# Interface edits in a nanobody against a Streptomyces carrier domain-containing protein

The target is a carrier domain-containing protein from Streptomyces.

Target sequence: MINVRERLLEVLGAKFRIPADHVNDEATLKELDMDSLALVEFTLTVEEEYGATLDEDEVATLNVGQILARITEQVGEGAQ

Starting nanobody, numbered sequentially: DVQLVESGGGSVQAGGSLRLSCAASGKVRDVLSVGWFRQAPGKEREGVAAGFSDFTKRYYADSVKGRFTVSLDNAENTVYLQMNSLKPEDTALYYCAASGKLPKLLFSQDEWDYWGQGTQVTVSS

Predicted complex (target, then binder):
């Protein structure tokens, strides 16, 4: 099975060409050389891969650790 | 595709314990979350327990909290449900379910993509 962090590393590597050894919790997506278009593409990819919703404007300011927290906090948020 | 096989069901006296296993095979890296559901005769299927993120995040129905524990052996791609202090009300067909996404409606059946065939648990008084 895959955890939330492992899948994010796969997404960053496969779709955004960011090596896993460049990624740590304190890195922002902009520090990993993602421009505004890549950030939009990233939020769409996260929605596709996790079912999680990210705000494009907010994500531009978040580090990887904060992004992982935003993804995992959405478990159980929906109404029955 | 992902295949799920439950085992470990059986008959036990009230107060007893059982451990259920759910072995995953196939494209197991497509699985992000695993949950346990159960269906008693004449009742709707209900969620019991679920886990994700190497099962560092775990969730339980109120009716089983403190008695049931879900865990993962990721090397064997196997999820366990340890059931302690069993009650006759726990009698049901227990299902393992898996999802490639994080379930927003945690125990909604529609959030879970793959299902096992179930294992019967019978608790007698």
């Amino acid at each position: 099975m895959i955890n939330v962090r492992e899948r994010l590393l796969e997404v960053l590597g496969a779709k955004f060409r960011i090596p896993a050894d460049h990624v740590n919790d304190e890195a922002t997506l902009k520090e990993l050389d993602m421009d505004s278009l890549a950030l939009v593409e990233f939020t769409l990819t996260v929605e596709e891969e996790y079912g999680a919703t990210l705000d494009e404007d907010e994500v531009a300011t978040l580090n990887v650790g904060q992004i992982l927290a935003r993804i995992t906090e959405q478990v159980g948020e929906g109404a029955q | 595709d992902v295949q799920l096989v439950e085992s470990g069901g059986g008959s036990v006296q009230a107060g007893g314990s059982l451990r259920l296993s759910c072995a995953a095979s196939g494209k197991v890296r497509d699985v992000l979350s695993v949950g346990w559901f159960r269906q008693a005769p004449g009742k709707e299927r209900e969620g019991v327990a679920a886990g994700f993120s190497d099962f560092t995040k775990r969730y339980y129905a109120d009716s089983v909290k403190g008695r049931f524990t879900v865990s993962l052996d990721n090397a064997e791609n196997t999820v366990y449900l340890q059931m302690n202090s069993l009650k006759p009300e726990d009698t049901a067909l227990y299902y393992c379910a898996a999802s490639g996404k994080l379930p927003k409606l945690l125990f909604s059946q529609d959030e879970w993509d793959y299902w096992g065939q179930g294992t019967q648990v019978t608790v007698s008084s």

All structures and binding effects described here are computed predictions, not measurements.

1. V28M and L32F alter the binder's CDR1, where V28 grazes target M1 and I2, and L32 rests against target I2, N3, V4, R7 and Y50. The predicted interaction loses much strength against the starting baseline. No reliable pose emerges; a phenyl ring may crowd this enclosed site, though neither edit is isolated.

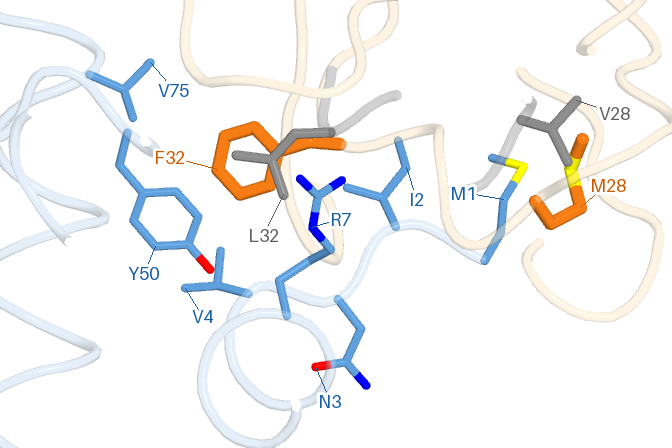
L32F and V28M near target M1, I2, R7 and Y50, with old side chains gray, new ones orange and target residues blue. The close-ups each come from a single predicted structure, whose polar contacts are dashed; the description keeps to bonds found in a majority of the models.

2. D54N changes a CDR2 residue hydrogen-bonded to target N3, and K104Q a CDR3 residue bonded to target G51, T53, Q74 and the G76–G78 backbone. This variant is expected to bind far less tightly than the baseline. Its placement is uncertain, but both edits remove charges that may strengthen side-chain hydrogen bonds.

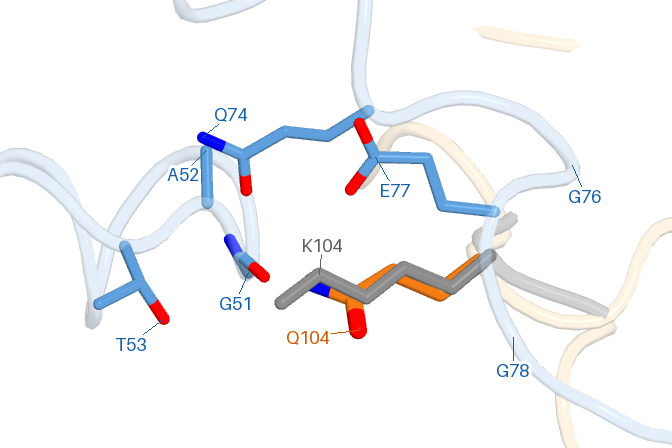
K104Q, overlaid on the earlier pose, near target G51, T53 and Q74.

3. V34H and Y59I replace side chains lying against target M1 and V75, respectively. Compared with the baseline, they are predicted to reduce affinity sharply. No dependable structure results. Polar histidine may suit methionine poorly, or isoleucine may lack tyrosine's reach.

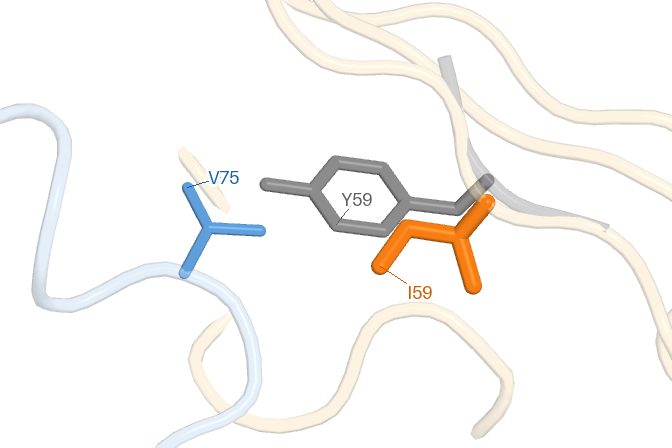
Y59I, overlaid on the earlier pose, beside target V75.

4. L32Y replaces the leucine between the target's N-terminal residues and Y50, while Y59D replaces the ring touching target V75. The modelled interaction is much weaker than the baseline's. The binder cannot be placed reliably; extra bulk at 32 and a charge beside valine are both plausible causes.

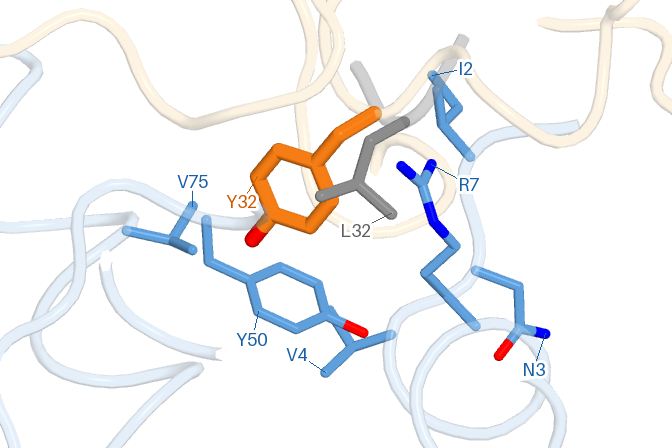
L32Y among target I2, V4, R7 and Y50.

5. R29E reverses a charge paired with target E10, and L32R puts arginine where leucine touches target V4, R7 and Y50. The variant is expected to bind far more loosely than the baseline. Its contacts are unresolved, but either edit could bring like charges together, at target E10 or R7.

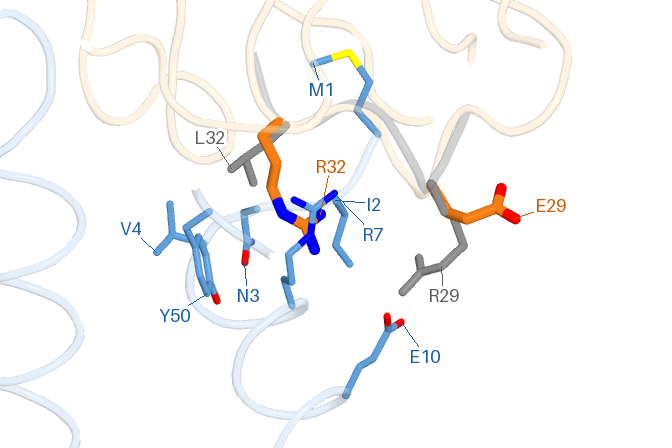
L32R and R29E, overlaid on the earlier pose, near target R7, E10 and Y50.

6. D30N edits a residue whose backbone bonds to target R7, and L105R one lying against target G78 and A79. The pair is predicted to enhance affinity over the baseline and is carried forward. The same contacts persist, so they do not explain the gain. A more positive binder may suit this acidic target.

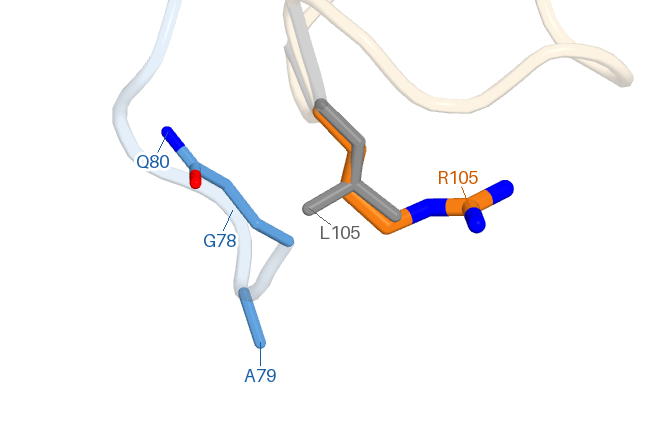
L105R beside target G78, A79 and Q80.

7. R29S, V31I and F52L change the salt-bridge partner of target E10, a residue contacting target M1 and I2, and a CDR2 ring against target V4, T72 and V75. The predicted interaction gains strength over the baseline, and all three edits are kept. S29 gives up the bridge, I31 retains its contacts, and L52 still meets target V4 and V75. Binder S53 now engages target M1 and I2, and K57 reaches target T72, although D54 loses its bond to target N3 and L102 leaves target V4. The smaller L52 may let CDR2 settle differently, but its share is unknown.

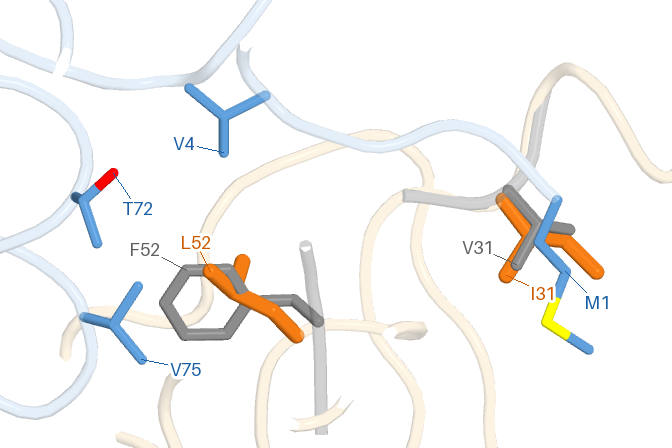
F52L and V31I near target M1, V4, T72 and V75.

8. I31M replaces the isoleucine against target M1, and K101I the lysine along target Y50. This variant is expected to bind much less tightly than the baseline. No trustworthy pose is available. Position 31 may prefer a β-branched residue, such as valine or isoleucine, to support its backbone bond with target I2.

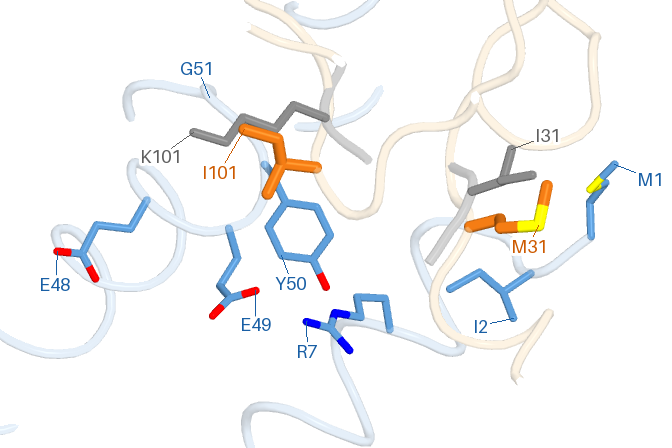
K101I and I31M near target M1, I2 and Y50.

9. L32I shifts the branch point of the side chain touching target I2–V4, R7 and Y50, and L52D replaces the leucine against target V4 and V75. Predicted affinity falls far below the baseline's. The complex is not reliably placed. Burying a carboxylate between valines is probably costly, so isoleucine's own effect remains unclear.

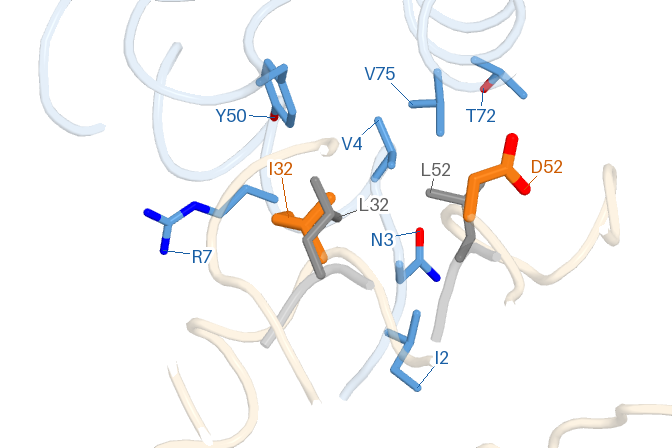
L32I and L52D near target V4, R7, Y50 and V75.

10. I31L, L102V and R105T alter the contacts with target M1, with target Y50, I71 and V75, and with target G78, respectively. The computed interaction loses considerable strength against the baseline. Without a credible pose, altered branching at 31, shorter reach at 102 and lost charge at 105 all remain possible explanations.

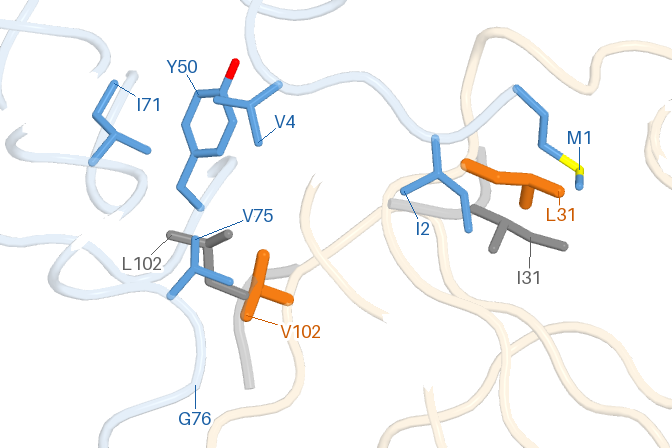
L102V and I31L near target M1, Y50, I71 and V75.

11. S29R restores arginine where serine skims target M1, I2 and R7, while S53Y replaces a serine touching target M1 and bonding to the I2 backbone. The variant is expected to bind far less tightly than the baseline. Its geometry is uncertain. Earlier designs accommodate R29, so crowding by tyrosine seems the likelier cause.

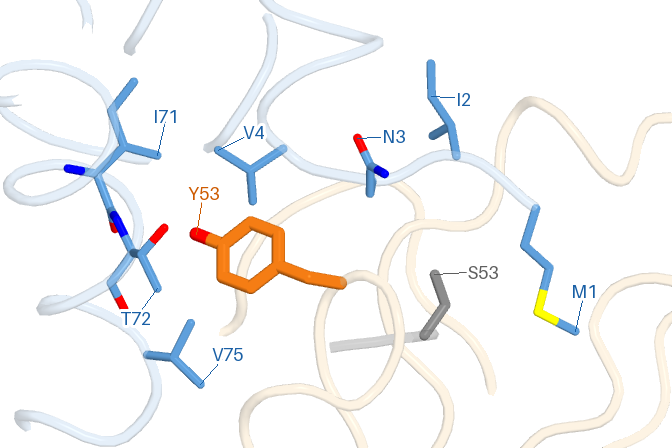
S53Y, overlaid on the earlier pose, near target M1, I2 and V4.

12. G100N adds a side chain where the backbone bonds to target R7, and L102F enlarges the residue against target Y50, I71 and V75. Compared with the baseline, they are predicted to reduce affinity greatly. N100 keeps its bond, but F102 trades target I71 for G76, and its backbone bond moves from target Y50 to E49. Binder K101 leaves target Y50 and forms a salt bridge with target E48. The ring may push CDR3 out of register, at a cost the new bridge cannot repay.

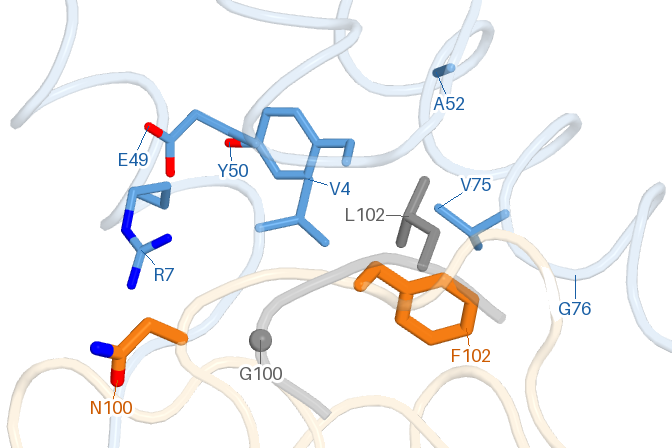
L102F and G100N near target R7, E49, Y50 and V75.

13. G100T and L102I edit the same glycine by target R7 and leucine by target Y50, I71 and V75. The modelled interaction gains strength, and this variant becomes the baseline. The backbone bonds to target R7 and Y50 survive, I102 exchanges target I71 for A52 and Q74, and binder K101 bonds to the backbone of target E48. Two β-branched residues may steady the loop in its existing register.

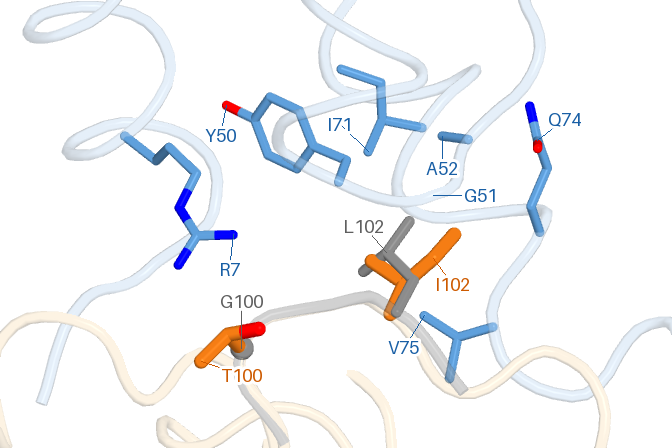
L102I and G100T near target R7, Y50, A52 and Q74.

14. P103V replaces a proline touching target V75 and backbone-bonded to target G76; E111A and D113S remove CDR3 acids without lasting target contacts. The variant is expected to bind more tightly than the baseline, which it replaces. V103 keeps the backbone bond, while binder Y59, K101 and K104 lose contacts with target V75, E48 and G51, respectively. These changes do not explain the gain, which may reflect less repulsion from the acidic target.

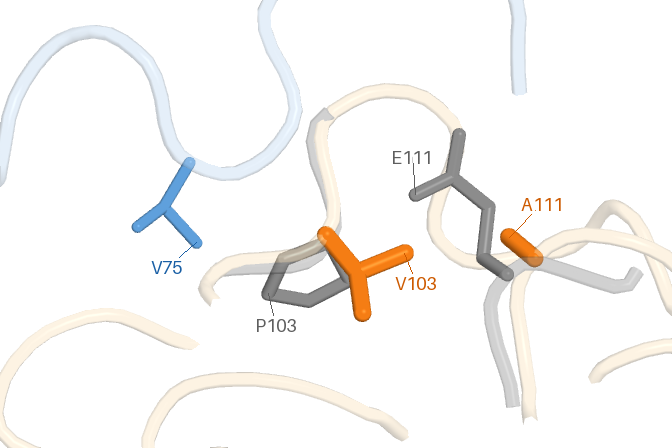
P103V and E111A, shown with target V75.

15. V28F enlarges a residue that only brushes target M1, and L32N makes the side chain against target I2–V4, R7 and Y50 polar. Together they are predicted to reduce affinity steeply from the baseline. Neither new residue holds a contact, and binder I31, V34 and L52 lose interactions with target I2, M1 and V4, respectively. This suggests that leucine anchors the surrounding interface, although F28 may also disturb it.

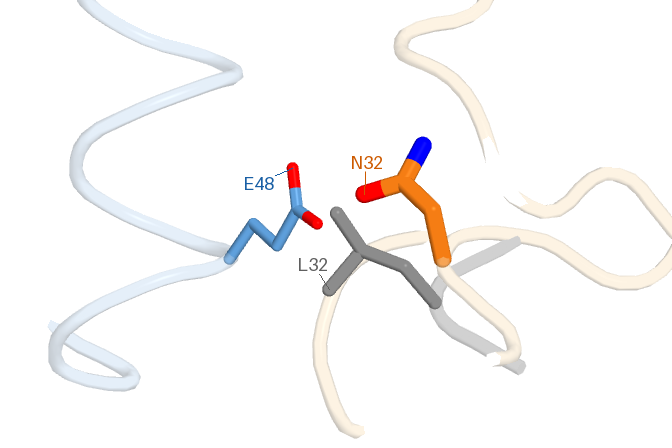
L32N, with the old binder overlaid on the new pose and target E48 drawn.

16. L32K puts lysine where leucine meets target V4, R7 and Y50, and I102L reverts the residue against target Y50–A52, Q74 and V75. The predicted interaction is far weaker than the baseline's. No convincing pose forms. Since earlier designs accommodate L102, a buried positive charge near target R7 is the stronger suspect.

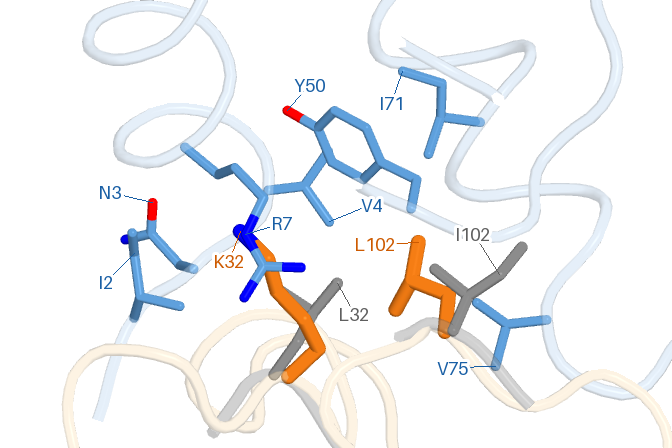
I102L and L32K, overlaid on the earlier pose, near target R7, Y50 and V75.

17. N30S, K101L and S108D change a residue backbone-bonded to target R7, one lying on target Y50 and G51, and one without persistent contact. The variant is expected to bind about as tightly as the baseline, which stays in place. S30 keeps the bond, L101 still touches target Y50, and D108 finds no stable partner. A backbone bond and nonpolar packing plausibly tolerate these side-chain changes.

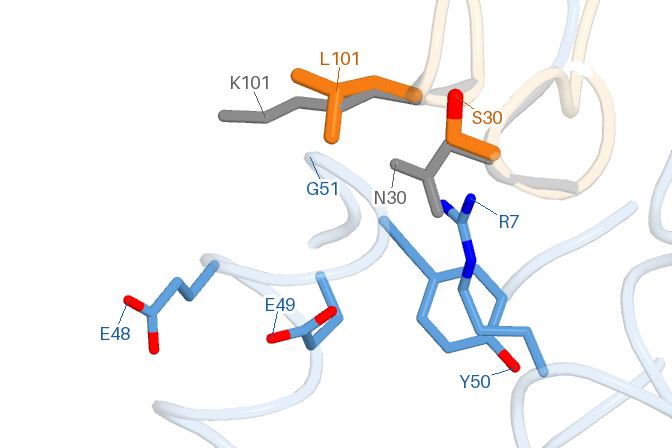
K101L and N30S near target R7, Y50 and G51.

The best design is variant 14, which carries R29S, D30N, V31I, F52L, G100T, L102I, P103V, L105R, E111A and D113S. It is predicted to bind far better than the start, with a confidently modelled interface.

Final sequence: DVQLVESGGGSVQAGGSLRLSCAASGKVSNILSVGWFRQAPGKEREGVAAGLSDFTKRYYADSVKGRFTVSLDNAENTVYLQMNSLKPEDTALYYCAASTKIVKRLFSQDAWSYWGQGTQVTVSS

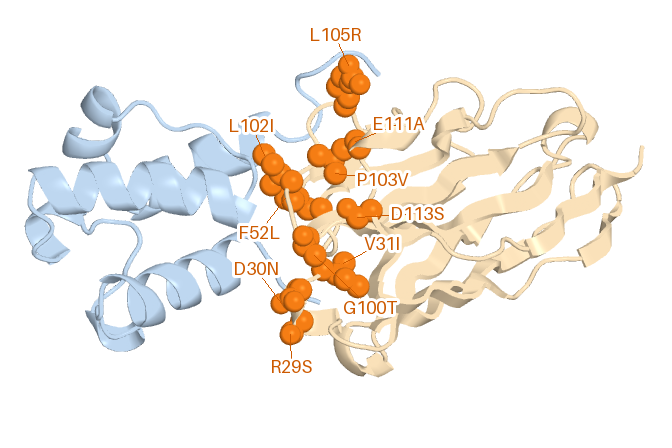
The final complex, with the target pale blue, the binder pale orange and side chains that differ from the start as orange spheres.

The predictions favor a binder that holds the target's N-terminus and its V4, Y50 and V75 surface with medium-sized aliphatic residues: I31, L32, V34, L52 and I102. Every variant replacing L32 fares far worse, although each carries another edit. Small, polar S53 suits the space by target M1 and I2, while framework N74 and N77 bond to the backbone of target M1.

They also favor preserving the backbone bonds from binder 30 and 100 to target R7, from 102 to target Y50, and from 103 and 104 to target G76–G78. Lysine at 104 adds a salt bridge to target E77, and removing binder acids accompanies two of the gains. Subject to the same caution about combined edits, the changes to avoid are aromatic bulk at 32, 53 and 102, and polar or charged side chains at 32, 34 and 52.